# Designing a minibinder against ribonuclease P protein

The target is the ribonuclease P protein component from Phycisphaerae.

Target sequence: MNHVMKASNRFGFPRARRILRPAEFVRVYDNGYSVRRGPLLVHALGSCATTRLGLSVPRKVGNAVIRNRVKRRLRDAFRRLQHDLPAGYDLVVTVRPHEPMTQDRYDQALRDAAEALHARWTANAPATNS

Starting binder: MSREEKELREFLRKIAEEIKEYVKNRPGLSEEEKFDFIWNLFENSAEDDAGFPDDEETEEEIEEMARKVLKELQ

The two are predicted to dock like this:
């Protein structure tokens, strides 16, 4: 069962919108800009494809139940954000230990980070778009 | 060891050398930061890419492999 991707997770956060492989995370870490907003450290690398999300929720954030809840809330925040940026990005969100937040707080933190990173990319972008 | 545990260990082993190289290329990480980095790369590959369950048994195997990789880098 768990080796078959769950239909609800695929439809709500499809594989095409995920950063999955180690090399992809590293590329964003090495080549992206980063900002911190609340408990989130967000890296963004410009892309010529649709915006994708990768999550880093280390064990020090909480047990598996707590971490999965944080992941779900960040995926929901991403779904609300993903069409609001004028360009595509690979976004890696690293979560630090924090007191649980409301959905609105995660939405705001991710949006604020993504908008700041978009501004940095437009100020420093190469001639070709990403 | 269950079939799922064997499959997970095989999967993690396949990407362990790649992850080890990435850690070597990031000087200045503390030991805690190295562990978090390694663990995250294994977790995303196993759970979000390969579809292993997001449960305690899977996370124990990931932690075990992450500790092994970290020890090998010392």
């Amino acid at each position: 069962m768990n080796h078959v991707m769950k239909a609800s997770n695929r439809f709500g956060f499809p594989r095409a919108r995920r950063i999955l492989r180690p090399a992809e995370f590293v590329r964003v870490y090495d080549n992206g800009y980063s900002v911190r907003r609340g408990p989130l450290l967000v890296h963004a690398l410009g892309s010529c494809a649709t915006t994708r999300l990768g999550l880093s929720v280390p064990r020090k954030v909480g047990n598996a139940v707590i971490r999965n809840r944080v992941k779900r809330r960040l995926r929901d925040a991403f779904r609300r954000l993903q069409h609001d940026l004028p360009a595509g990005y690979d976004l890696v969100v690293t979560v630090r230990p924090h007191e649980p937040m409301t959905q609105d707080r995660y939405d705001q933190a991710l949006r604020d980070a993504a908008e700041a990173l978009h501004a940095r990319w437009t100020a420093n972008a190469p001639a070709t778009n990403s | 060891m269950s079939r799922e545990e064997k499959e997970l260990r095989e999967f993690l082993r396949k990407i362990a050398e790649e992850i080890k190289e990435y850690v070597k290329n990031r000087p200045g990480l503390s030991e805690e930061e190295k562990f978090d980095f390694i663990w995250n790369l294994f977790e995303n590959s196993a759970e979000d890419d390969a579809g292993f369950p997001d449960d305690e048994e899977t996370e124990e195997e990931i932690e075990e492999m992450a500790r092994k990789v970290l020890k090998e880098l010392q």

All structures and binding effects here are computed predictions, not measurements.

## The middle of helix 2

The first variant is N44Q/F52L. Binder N44 rests against target F25, while binder F52 has no steady partner. The prediction is that the pair weakens binding. Q44 keeps F25 and reaches target L55, but binder E32 loses its salt bridge to target K60. Neither mutation can be singled out.

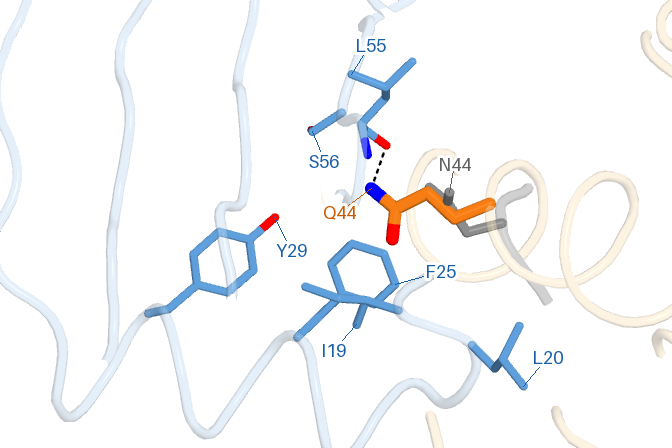
N44Q near target F25 and L55, with the old side chain gray, the new one orange and target residues blue. Here and below, any dashes link polar atoms that lie close in one sampled model; only those that persist from model to model count as bonds in the text.

In N40Q/N44V, N40 starts out hydrogen-bonded to target S56, and N44 again lies against target F25. This variant is predicted to bind more loosely. Both new side chains touch the same partners, but the hydrogen bond disappears, which may explain the cost.

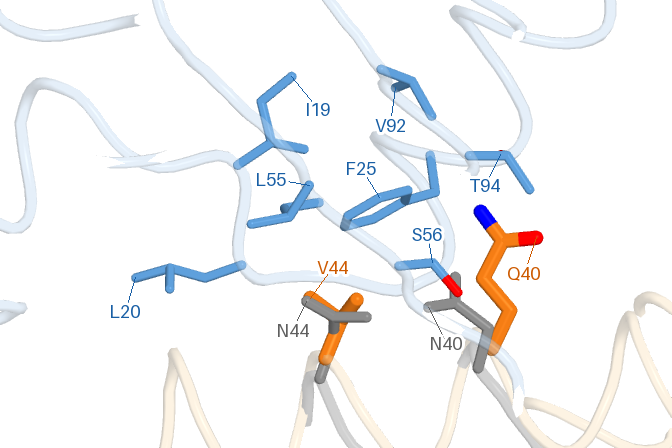
N40Q and N44V near target F25 and S56.

E43L removes a salt bridge to target K71. Predicted engagement improves, and this becomes the running best. L43 only grazes target R67 and K71, but binder E47 gains a bridge to target R75, and binder F35 meets target R59. The benefit may be indirect, perhaps from less crowding of acids or leucine's preference for helices.

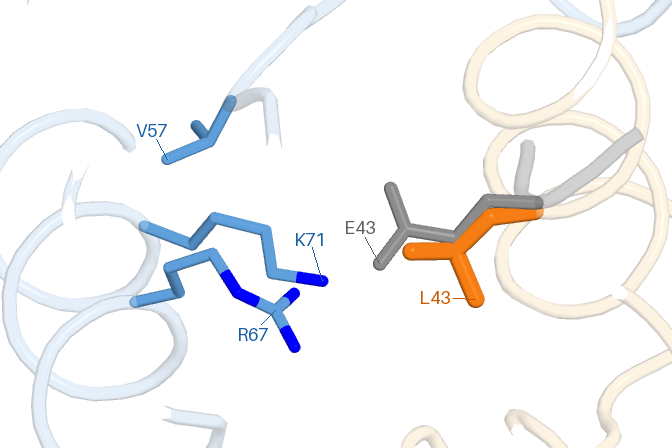
E43L near target R67 and K71.

R26K/E47W changes two salt-bridging residues: R26 pairs with target D30, and E47 with target K71 and R75. The pair is expected to weaken binding greatly. No reliable pose emerges, so lost charge pairing is only a possible explanation.

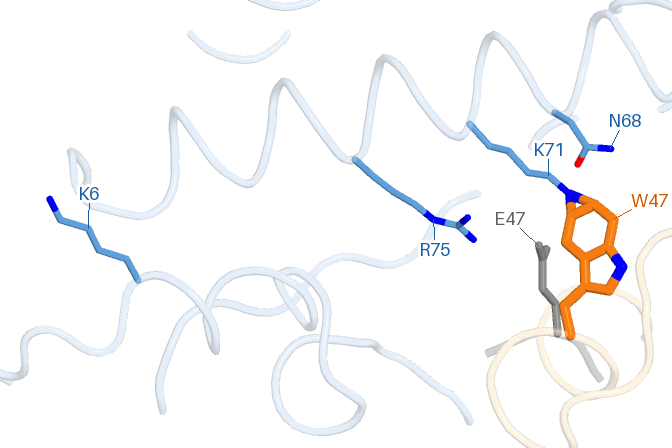
E47W near target K71 and R75.

Next comes N40I/S45W. In the running best, N40 touches target P58 and S45 hydrogen-bonds to the backbone of target L20. The modelled binder holds on far more loosely. I40 touches target S56, while W45 finds no lasting partner. Both sites may need small polar side chains.

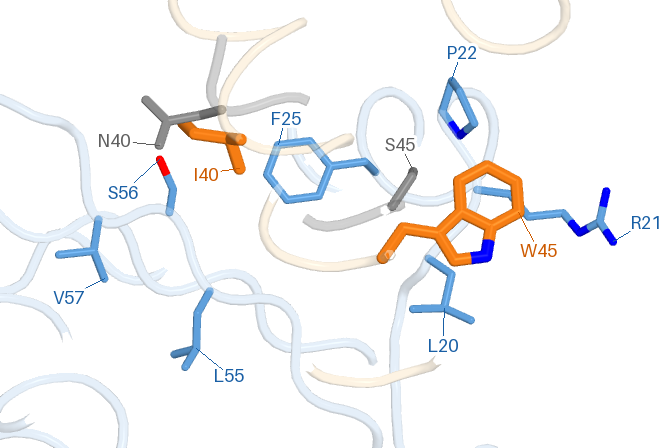
N40I and S45W near target L20, P22 and S56.

## Along helix 2 and its adjoining loops

In D48A/P53E, D48 bridges to target R75 and contacts target R18, while P53 has no steady contact. Predicted engagement rises, and both mutations join the running best. A48 keeps the backbone hydrogen bond to R18 and packs against target L20, and binder L41 and S45 gain contacts with target V26 and P22. A small nonpolar residue may let the helix settle closer, though P53E could also contribute.

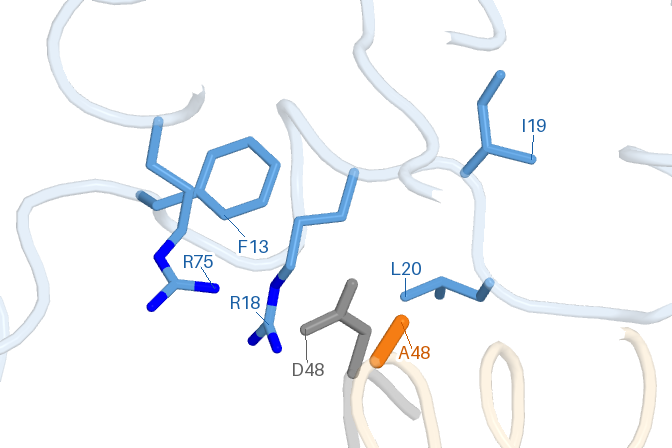
D48A near target R18, L20 and R75.

R26Y/F35A replaces the arginine paired with target D30 and the ring lying against target R59. The prediction is much weaker binding. The complex cannot be placed confidently, and either loss could be responsible.

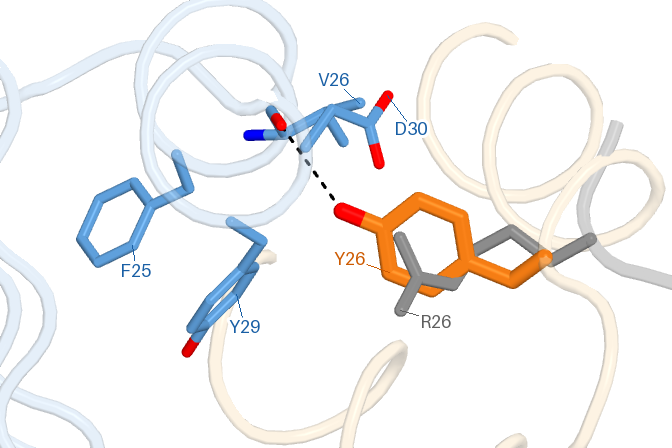
R26Y near target Y29 and D30.

N40F puts a ring in place of the asparagine touching target P58. This variant is predicted to bind far more loosely. F40 reaches target F25, Y29 and S56, but binder F37 loses Y29 and binder L41 loses F25. The ring seems to compete with its neighbours for the same surface.

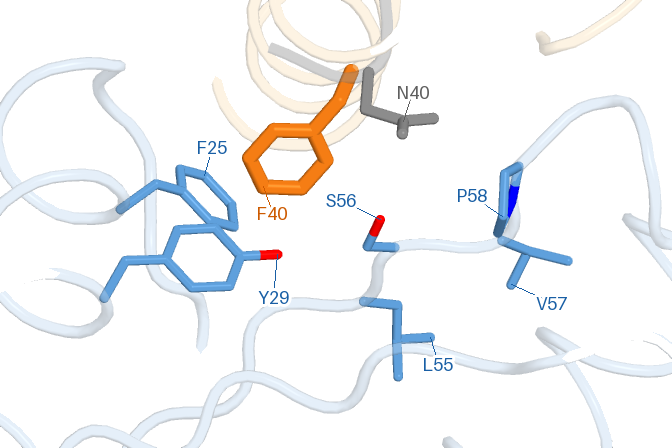
N40F near target F25, Y29 and S56.

N44H alters a residue that now touches target F25 and hydrogen-bonds to target S56 and the L55 backbone. Computed engagement falls. H44 keeps F25 and L55 and bonds to the backbone of target I19, but gives up S56, while binder A48 leaves target L20. Asparagine's size and bonding geometry probably fit better.

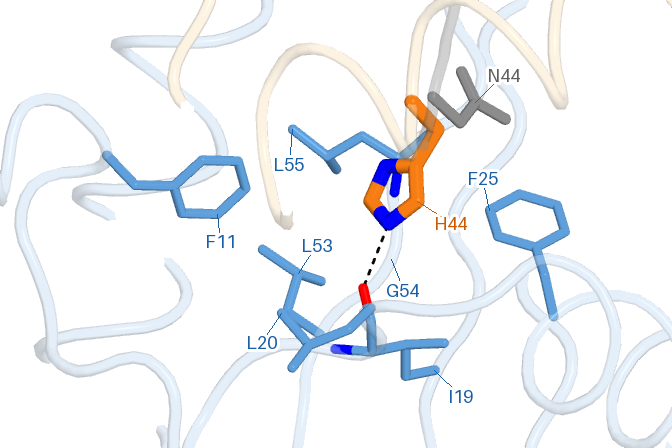
N44H near target I19, F25 and L55.

A48Y enlarges the alanine beside target L20 and R18. It is expected to weaken binding sharply. Y48 keeps the backbone bond and packs against target F13, R18 and L55, but not L20. These extra contacts do not explain the drop, though the ring may be too bulky here.

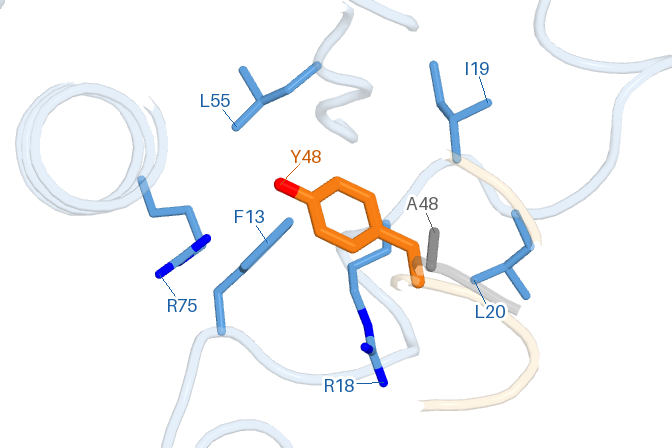
A48Y near target F13, R18, L20 and L55.

In E18D/D49N, E18 contacts target R21, P22 and A23, while D49 bridges to target R15 and touches target L20. The modelled binder grips far more loosely. D18 loses its partners and N49 hardly reaches R15. Shortening one acid and neutralizing the other removes two salt bridges, a plausible cause.

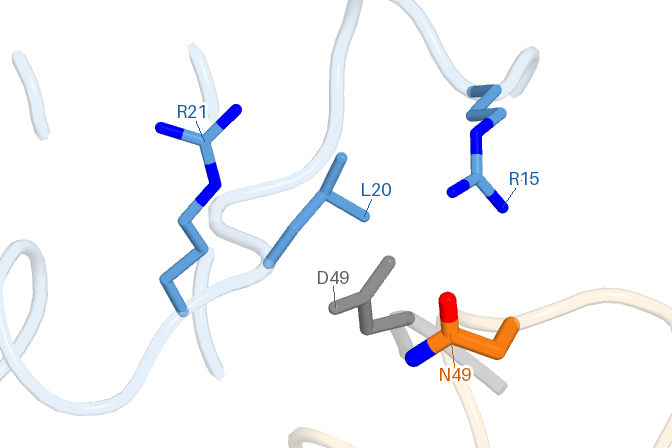
D49N near target R15, L20 and R21.

E47G/D54N removes two acids: E47 pairs with target K71, and D54 with target R67 and K71. Predicted engagement drops steeply. The pose shifts, G47 makes no steady contact and N54 only brushes target N68 and K71. This basic patch probably needs negative charge, and glycine may also loosen the helix.

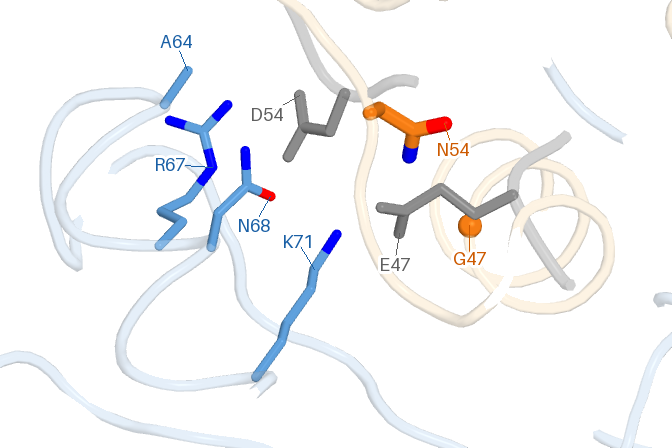
D54N and E47G near target R67, N68 and K71.

S45A deletes the hydroxyl from a serine that bonds to the target L20 backbone and touches target P22. The prediction is a large loss of binding. A45 still touches P22, but the hydrogen bond is gone and binder I15 loses P22. Since tryptophan also lost this bond, the hydroxyl looks like an anchor.

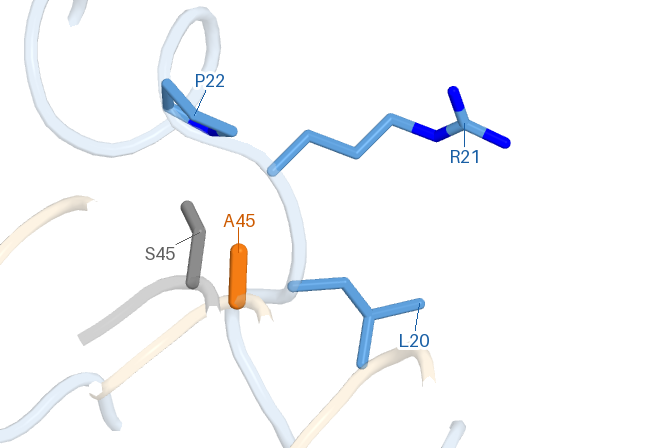
S45A near target L20 and P22.

## Helix 3 and the target's basic surface

In E56K/E59N, E56 has no steady partner and E59 bridges to target R67. This variant is predicted to bind more tightly, and both mutations enter the running best. N59 hydrogen-bonds to target R67, while K56 makes no lasting contact. The binder's own R67 no longer sits near target R59, which may ease repulsion, but the credit cannot be divided.

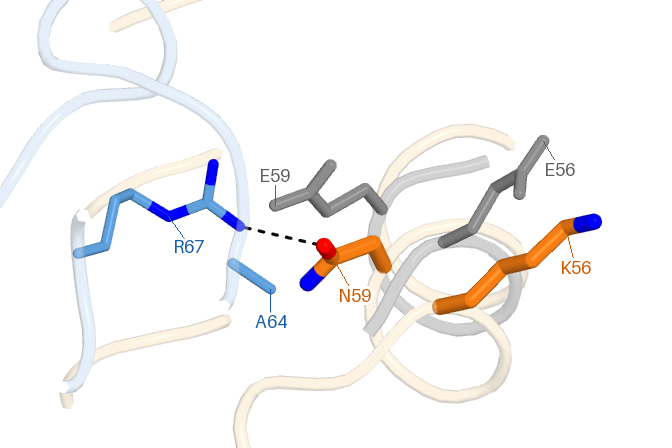
E59N and E56K near target A64 and R67.

E47R reverses the charge facing target K71. Computed engagement is greatly reduced. No dependable pose is found, plausibly because arginine repels the basic patch. Tryptophan and glycine also fared badly here, although each came with a second mutation.

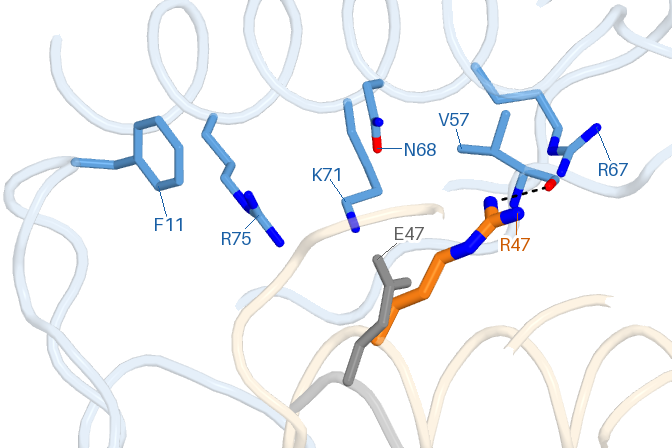
E47R near target R67, K71 and R75.

D49N/F52L changes the aspartate bridging to target R15 and the ring that now rests on target M5. The pair is expected to weaken binding greatly. N49 hydrogen-bonds to R15 and the target L20 backbone, while L52 loses M5. Both D49N variants lose the salt bridge, suggesting that the charge matters, though neither isolates it.

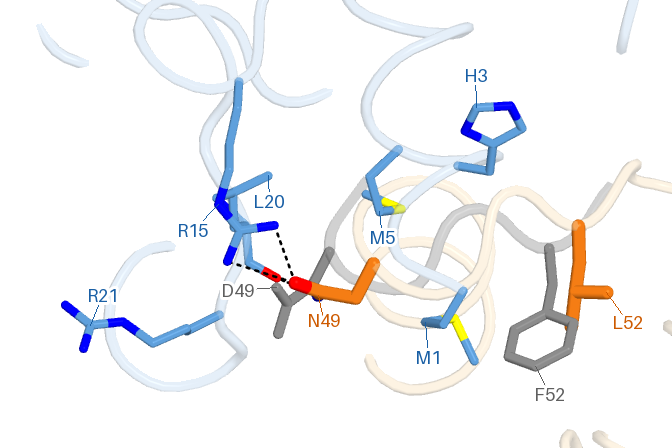
D49N and F52L near target M5, R15 and L20.

In A50D/E63K, A50 only skims target H3 and M5, and E63 skims target R59. The modelled binder holds on far more loosely. D50 gains a bridge to target R18, but K63 puts positive charge near R59 and the pose shifts, costing contacts on helices 1 and 2. Repulsion or the shift may outweigh the new bridge.

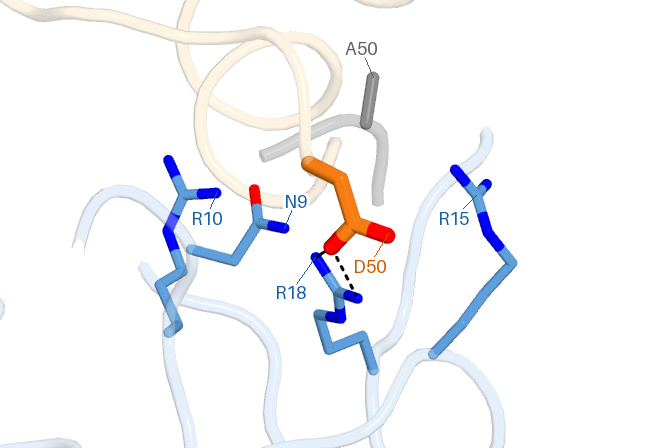
A50D near target R15 and R18, with the old binder laid onto the new pose.

## Helix 1

Y22F removes the hydroxyl from a ring lying against target P22, A23 and V26. Predicted engagement is comparable to the running best, which keeps its tyrosine. F22 makes the same contacts, so the ring appears to do the work.

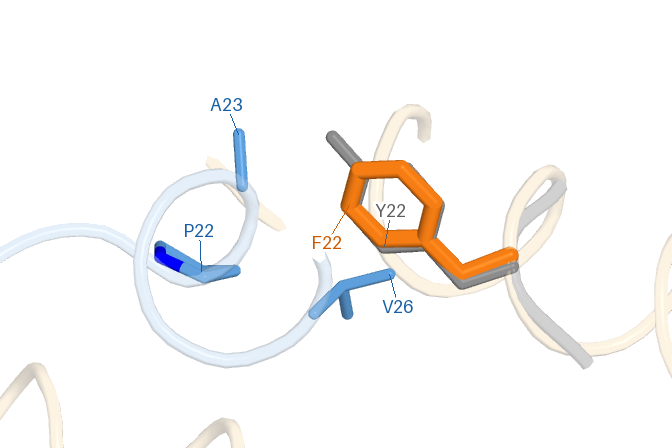
Y22F near target P22, A23 and V26.

## What this target wants

The best design carries E43L/D48A/P53E/E56K/E59N. It is predicted to bind far better than the start, with a confidently modelled interface.

Final binder: MSREEKELREFLRKIAEEIKEYVKNRPGLSEEEKFDFIWNLFLNSAEADAGFEDDKETNEEIEEMARKVLKELQ

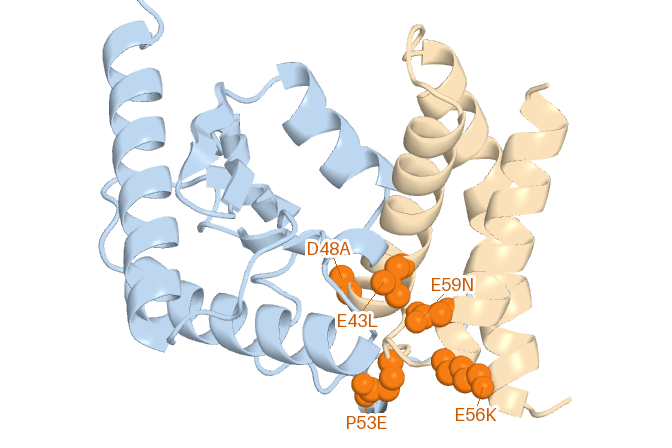
The final complex, with the target pale blue, the binder pale orange and side chains that differ from the start as orange spheres.

The predictions favor a nonpolar core in which binder I15, I19, Y22, F37 and L41 cover target P22, F25, V26 and Y29, with either tyrosine or phenylalanine at 22. Binder F35 and W39 lie against target R59. Along helix 2, compact side chains do best: asparagine at 40 and 44, serine at 45 for the target L20 backbone, and alanine at 48. Bulkier replacements are disfavored even when they add contacts.

Charge is favored at particular sites. The clearest case is binder E47 facing target K71. Paired mutations also support keeping binder D49 for target R15, D54 for target R67 and K71, and R26 for target D30. Not every salt bridge is needed, since the best design has neutral residues at 43, 48 and 59. The predictions argue against removing the hydroxyl at 45, placing positive charge opposite target K71 and, less certainly, doing so near target R59.